# Nanobody substitutions at the HigB interface

The target was the mRNA interferase HigB from Fastidiosibacteraceae.

Target sequence: MIVINKELIVKFCKKHARAKKSFDPLLKILETNDFSGFRHLTETFKTADYVYHVFTIFDVAGHNYRMVTIVDYDFAVIDVRHIWTHEEYNKKQSILKKEAKKHANDK

Starting nanobody sequence: QLQLVESGGGLVQAGGSLRLSCTASGSTYSVGWFRQGPGKEREFVAYISFETGSTYYADSVKGRFTISRDNAKNTLYLQMNSLKSEDTAVYYCAALSQRGKGLVTVWGKGTRVTVSS

Predicted starting complex, target first:
Amino acid sequence: MIVINKELIVKFCKKHARAKKSFDPLLKILETNDFSGFRHLTETFKTADYVYHVFTIFDVAGHNYRMVTIVDYDFAVIDVRHIWTHEEYNKKQSILKKEAKKHANDK
Amino acid sequence: QLQLVESGGGLVQAGGSLRLSCTASGSTYSVGWFRQGPGKEREFVAYISFETGSTYYADSVKGRFTISRDNAKNTLYLQMNSLKSEDTAVYYCAALSQRGKGLVTVWGKGTRVTVSS
Repeated sequence: MIVINKELIVKFCKKHARAKKSFDPLLKILETNDFSGFRHLTETFKTADYVYHVFTIFDVAGHNYRMVTIVDYDFAVIDVRHIWTHEEYNKKQSILKKEAKKHANDK
Repeated sequence: QLQLVESGGGLVQAGGSLRLSCTASGSTYSVGWFRQGPGKEREFVAYISFETGSTYYADSVKGRFTISRDNAKNTLYLQMNSLKSEDTAVYYCAALSQRGKGLVTVWGKGTRVTVSS
């Protein structure tokens, strides 16, 4: 799949140097594989989560980090939206919920 | 429900240009273009992220096609330059939309582009 907005990963790894060891193999797996849906993706990423009907969350470095994405399986694109520490992720759930509703066309 | 309406298809000479439009009835998470040539499977053409404006193109169209958006008009464009006979296809707008508990791809009806040599 094509990973877009990868500069967020680069910036995060500059601030969290130990994170690079975990993000580099993650990117390699994503860039060398195609997934047909979330169920198929979880065969490779067993701890991945799908939240607020919109976001796919990757656990990185044994749950130290969260990569928040929107995955488009038909375009074969992974859109990186946020990279947070575990603590930041837990604190920012209201932000994610608002983002998930921003483009909703149904109630 | 989200609806997508393509326009701007037609007959054009090789080396010419054409601009396709796709008007969405609502907001989307991502949008792009696919095409299906005669006797071929549908193939990816171009993608744009709604939030960030990040773009991605199929190798066959890089440097010739440009995807863009007008958020005020809820409209997606595909500028097609240096057209080749191989670009002859039905062009589909596609968008990622929330439906129920998940994301689904919504497809337009398509607009036909014919490139004559």

All structures and outcomes were computed predictions, not experimental measurements.

## The hydrophobic patch and neighbouring loops

Design 1 made the binder substitution Y47→G, removing a ring that lay against target I4, F75 and V77. This was predicted to weaken affinity greatly relative to the reference, the best design so far (here the starting sequence). No reliable binding pose emerged, probably because glycine left this hydrophobic patch uncovered.

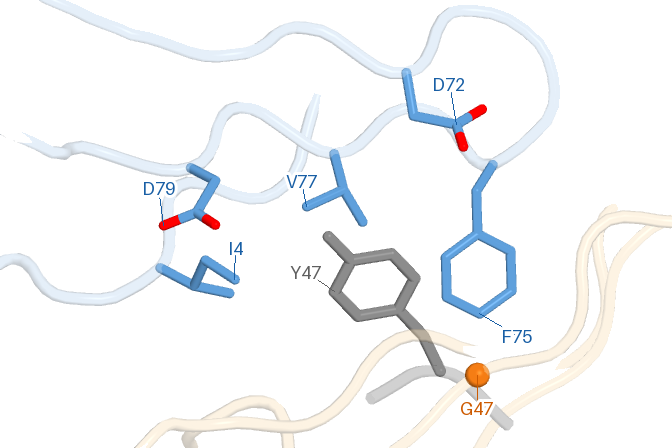
Y47→G near target I4, D72, F75, V77 and D79, with the old side chain gray, the new orange and target residues blue. In every panel, a dashed line is a polar contact in that particular model; some don't hold up in repeat predictions, and the text doesn't count them.

Design 2 combined S97→Y and G102→R. The serine had hydrogen-bonded to target N105, and the glycine had grazed target Y50 and H53. Predicted binding improved, and this design became the reference. Both new residues only brushed those same partners, so the contacts did not explain the gain.

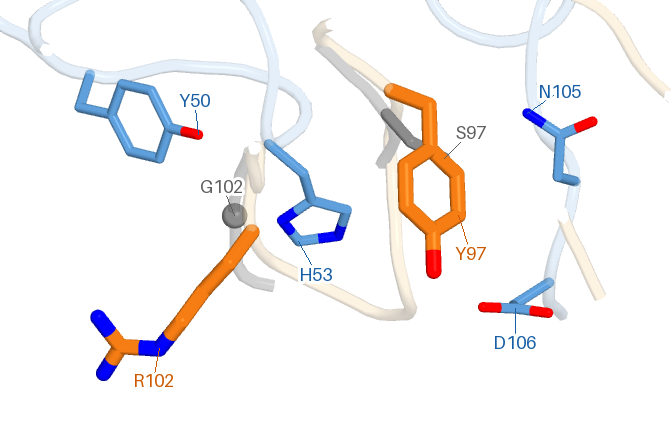
G102→R and S97→Y near target Y50, H53, N105 and D106.

Design 3 paired Q98→R, at a contact with target V54, with R102→W, beside target Y50 and H53. The computed outcome for engagement was a large loss. The binder could not be placed reliably; added charge or bulk may have fitted poorly there.

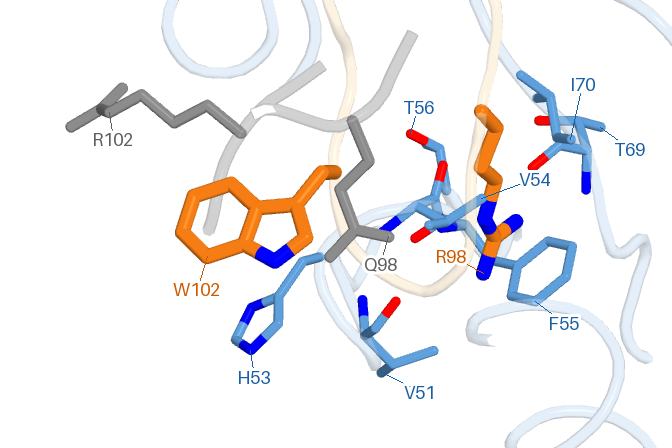
Q98→R and R102→W, overlaid on the reference pose, near target H53, V54 and I70.

Design 4 carried S27→N, G32→F and G100→H. Binder S27 had contacted target H103 and N105, G32 had grazed target F75, and G100 had skirted target H53 and D106. For this variant, predicted affinity declined. Binder F32 reached target F75 and V77, but binder F44 and Y47 lost contacts there, suggesting competition for the patch. Binder N27 retained only target H103, and H100 had no stable partner.

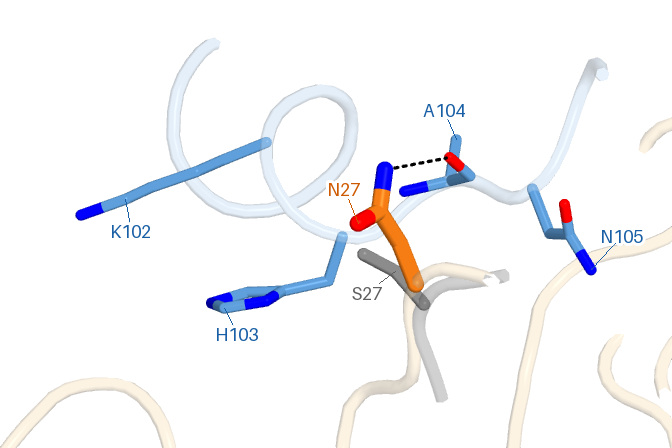
S27→N near target K102, H103, A104 and N105.

Design 5 introduced Y47→W at the contact with target I4, F75 and V77. The substitution was expected to strengthen the complex and was carried forward. Tryptophan kept those partners and added target D79. Its broader ring plausibly outweighed the lost hydrogen bonds from binder S49 and T52 to target D79 and N5.

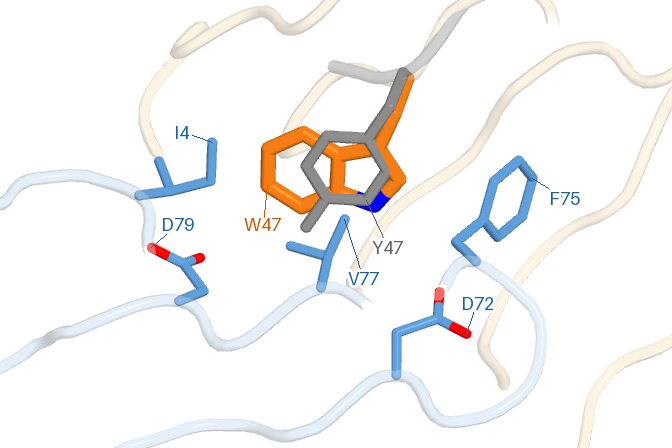
Y47→W near target I4, D72, F75, V77 and D79.

## The surface around target I70 and F75

Design 6 combined A94→F and Q98→Y, replacing residues that touched target F75 and A104, respectively. The binder was predicted to bind far less readily. No dependable pose was found, possibly because one or both rings lacked room.

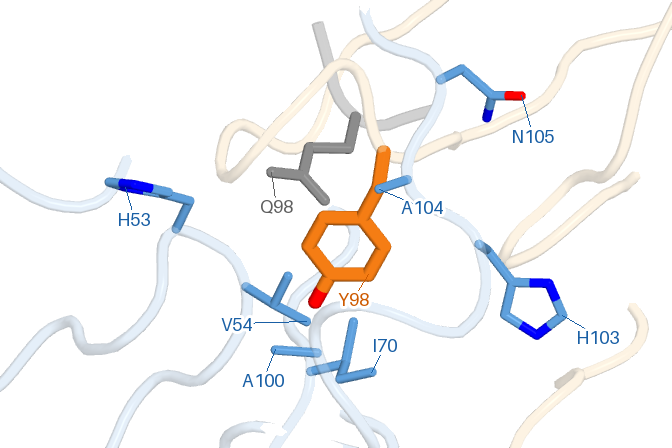
Q98→Y, overlaid on the reference pose, near target H53, V54, A100 and A104.

Design 7 carried G32→Y, A94→I and L96→F. Binder G32 had grazed target F75, A94 had rested against it, and L96 had touched target D72. The set was predicted to weaken affinity. Binder Y32 hydrogen-bonded to target D72 and met F75 and V77, while I94 kept target F75 and F96 shifted to target I70. Binder W47 lost target V77, again suggesting that a ring at position 32 displaced its neighbours.

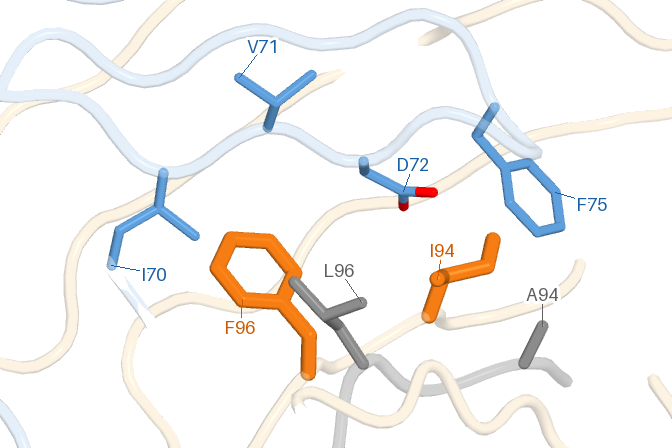
L96→F and A94→I near target I70, V71, D72 and F75.

Design 8 paired Y29→F with L96→G. The tyrosine had contacted target V54, I70 and H103 and hydrogen-bonded to the A100 backbone; the leucine had touched target D72. Predicted binding deteriorated sharply. No credible pose remained, perhaps because a hydrogen-bonding hydroxyl and a packing side chain were removed together.

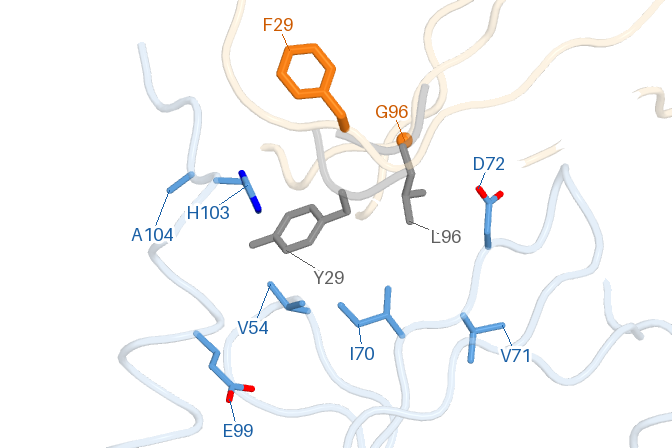
Y29→F and L96→G, overlaid on the reference pose, near target V54, I70, D72 and H103.

## The target loops at H53 and D74

Design 9 combined T28→S, at a slight contact with target H103, and K101→G, at a side chain lying against target H53. The modelled outcome for engagement was a loss. Both new residues made backbone hydrogen bonds to those histidines, and binder Q98 gained bonds to target A100, H103 and N105. These may not have compensated for the missing lysine side chain.

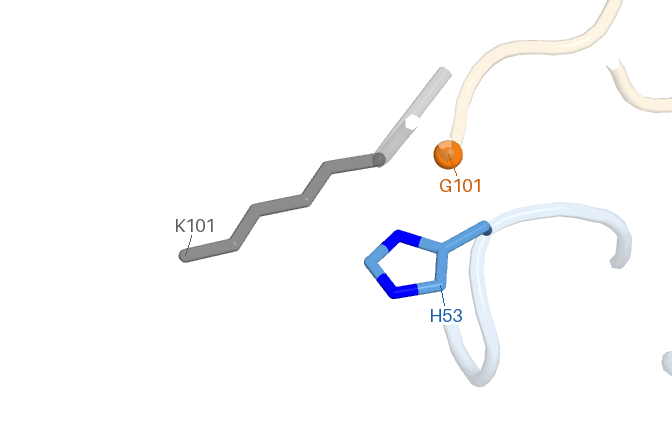
K101→G near target H53.

Design 10 carried R102→G and T105→N. The arginine had brushed target Y50 and H53, and the threonine had hydrogen-bonded to target D74. Predicted affinity improved, making this variant the reference. Binder N105 hydrogen-bonded to target D72 and touched F75, while binder S49 regained target D79. The amide may have suited this acidic edge, although its effect was not separated from that of restoring glycine.

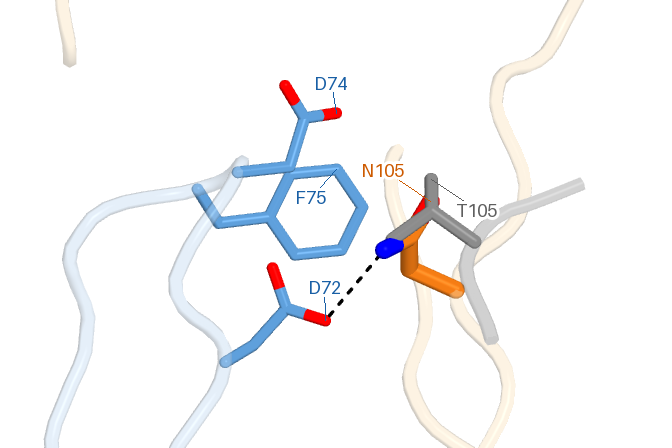
T105→N near target D72, D74 and F75.

## Target R81 and the C-terminal segment

Design 11 paired F50→L with E51→Q. Both original residues had contacted target H103, and the glutamate had formed salt bridges with target R81 and K102. The complex was expected to remain about as strong, and the reference stood. Binder L50 had no stable partner, but Q51 hydrogen-bonded to target R81. This, with new bonds from binder Y29 and S30, may have offset the lost salt bridges.

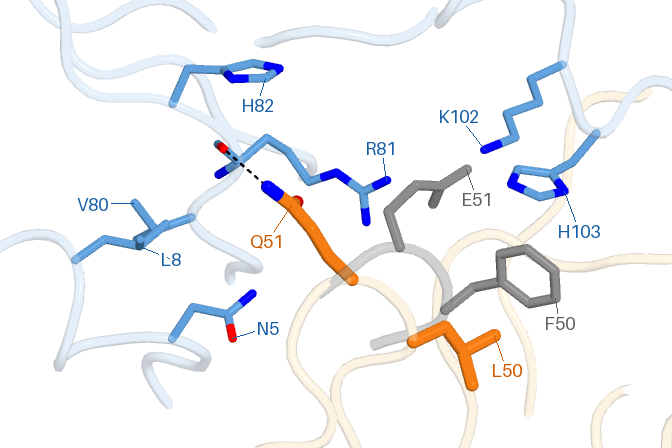
E51→Q and F50→L near target R81, K102 and H103.

Design 12 carried Y29→F, W47→Y and Q98→L. Binder Y29 had bonded to the target A100 backbone, W47 had covered the hydrophobic patch, and Q98 had contacted target V54 and H103 through N105. The binder was predicted to bind less readily. Both new rings kept their packing partners and binder L98 reached target H53 and A100, but F29 lacked the hydroxyl's bond, a possible contributor to the decline.

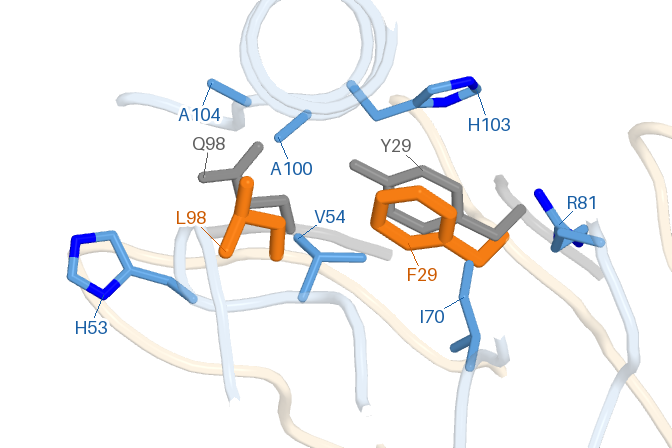
Y29→F and Q98→L near target H53, V54, I70, A100 and H103.

Design 13 combined S49→R and L96→Y. The serine had hydrogen-bonded to target D79, and the leucine had touched target D72 and F75. The pair was predicted to weaken affinity. Binder Y96 added target I70 and D79, while R49 bonded to the target V80 backbone but sat beside target R81, where like charges probably repelled.

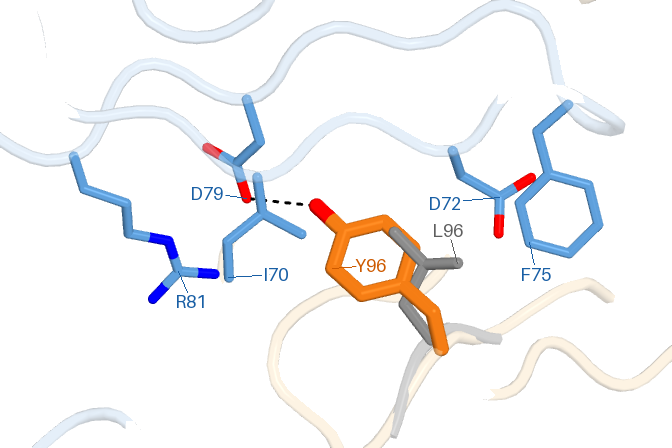
L96→Y near target I70, D72, F75, D79 and R81.

Design 14 paired E51→D, at the salt bridges to target R81 and K102, with K101→Y, at the contact with target H53. Computed binding deteriorated. Binder D51 preserved the bridges, whereas Y101 hardly reached target H53 and binder L103 lost its backbone bond to that histidine. A looser hold on this loop was a plausible cause.

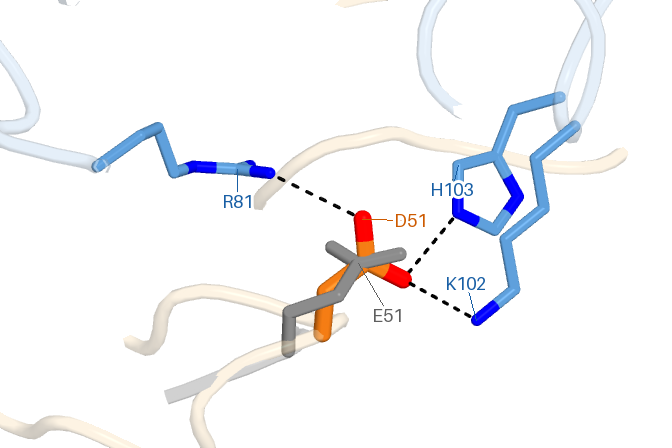
E51→D near target R81, K102 and H103.

Design 15 carried S49→R, F50→N and L103→I. The serine had bonded to target D79, the phenylalanine had touched target H103, and the leucine had met target H53 and I70. The predicted outcome for engagement was a large loss. Binder I103 kept its partners, but N50 had none. Binder R49 formed a salt bridge with target D79 yet again approached target R81, suggesting that repulsion or crowding undercut it.

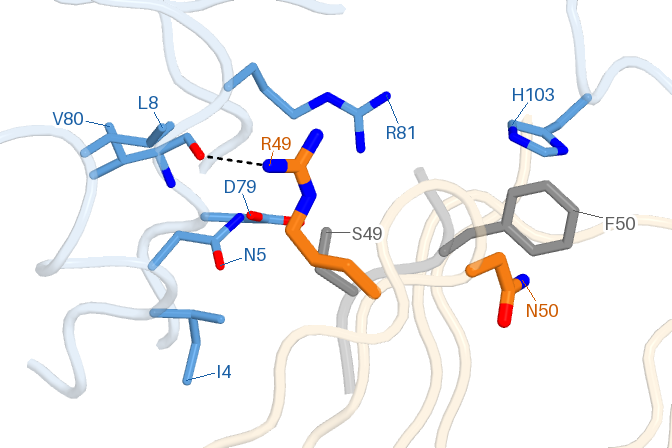
S49→R and F50→N near target D79, V80, R81 and H103.

Design 16 made Y29→R alone, replacing the ring set among target V54, I70 and H103 and bonded to the A100 backbone. Predicted affinity declined steeply. Arginine merely grazed target K102 and H103, and binder S27 and A-strand-proximal loop neighbour T28 lost their contacts with that histidine. A flexible cation apparently could not replace the ring beside this lysine-rich segment.

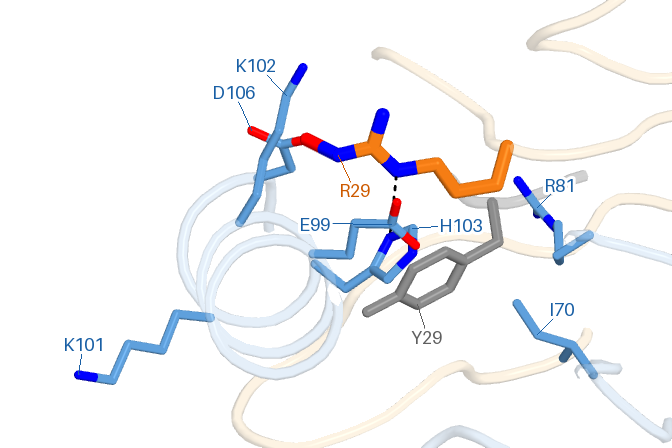
Y29→R near target I70, R81, E99, K102 and H103.

## The binder framework facing target D72

Design 17 combined T28→A, V31→A and W47→Y. The threonine's backbone had bonded to target H103, the valine had lacked a stable partner, and the tryptophan had covered target I4, F75 and V77. The set was expected to strengthen the complex and became the reference. Binder Y47 kept the patch and added a hydrogen bond to target D72, while the alanines made no new contacts. Since Y47 lacked that bond in design 12, any benefit probably depended on its surroundings.

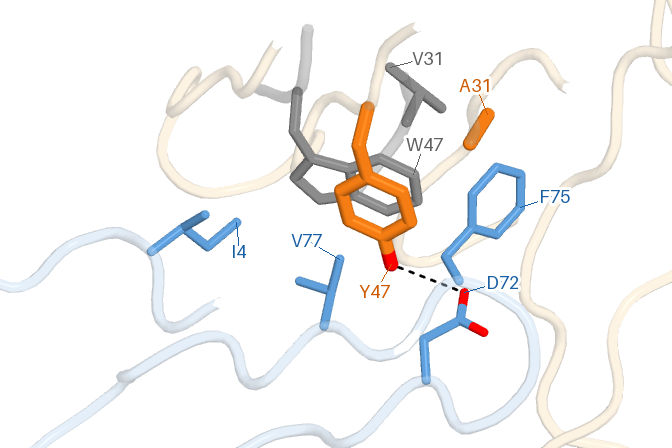
W47→Y and V31→A near target I4, D72, F75 and V77.

Design 18 introduced G32→D, where glycine had lightly touched target F75. The binder was predicted to bind far less readily. No reliable pose was obtained, plausibly because a carboxylate was confined between hydrophobic F75 and acidic D72 of the target.

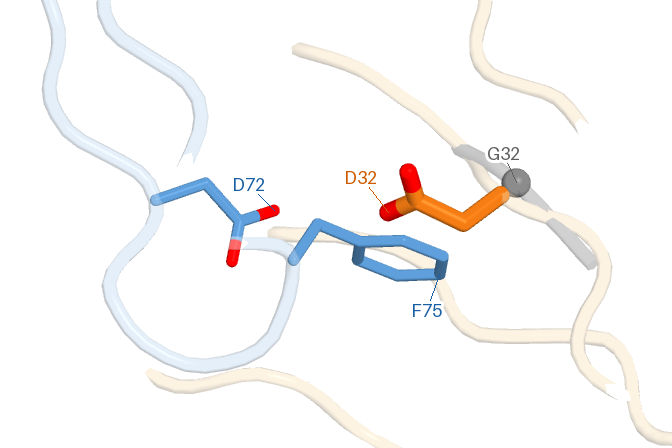
G32→D, overlaid on the reference pose, near target D72 and F75.

## The whole interface

Design 17 ranked highest, with predicted binding far better than the start. It differed by T28→A, V31→A, S97→Y and T105→N.

Final sequence: QLQLVESGGGLVQAGGSLRLSCTASGSAYSAGWFRQGPGKEREFVAYISFETGSTYYADSVKGRFTISRDNAKNTLYLQMNSLKSEDTAVYYCAALYQRGKGLVNVWGKGTRVTVSS

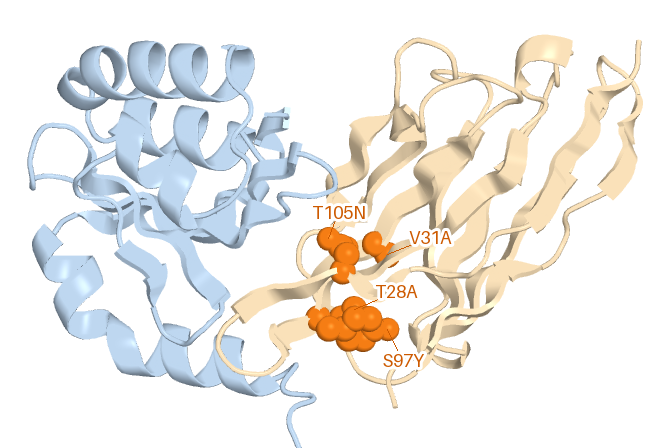
The final complex, with the target pale blue, the binder pale orange and side chains differing from the start as orange spheres.

The predictions favored aromatic anchors on the binder: tyrosine at 29, against target V54, I70 and H103, and tyrosine or tryptophan at 47, over target I4, F75 and V77. Combined substitutions gave less direct support for serine at 49 facing target D79, leucine at 96 against target D72, lysine at 101 along target H53, and asparagine at 105 bonding to target D72 and D74. Glutamate or glutamine at 51 suited target R81.

The predictions also favored keeping binder G32 and A94 small, and avoiding arginine at 29 or 49 and an acid at 32. Added bulk that won new contacts by displacing existing ones usually ranked lower.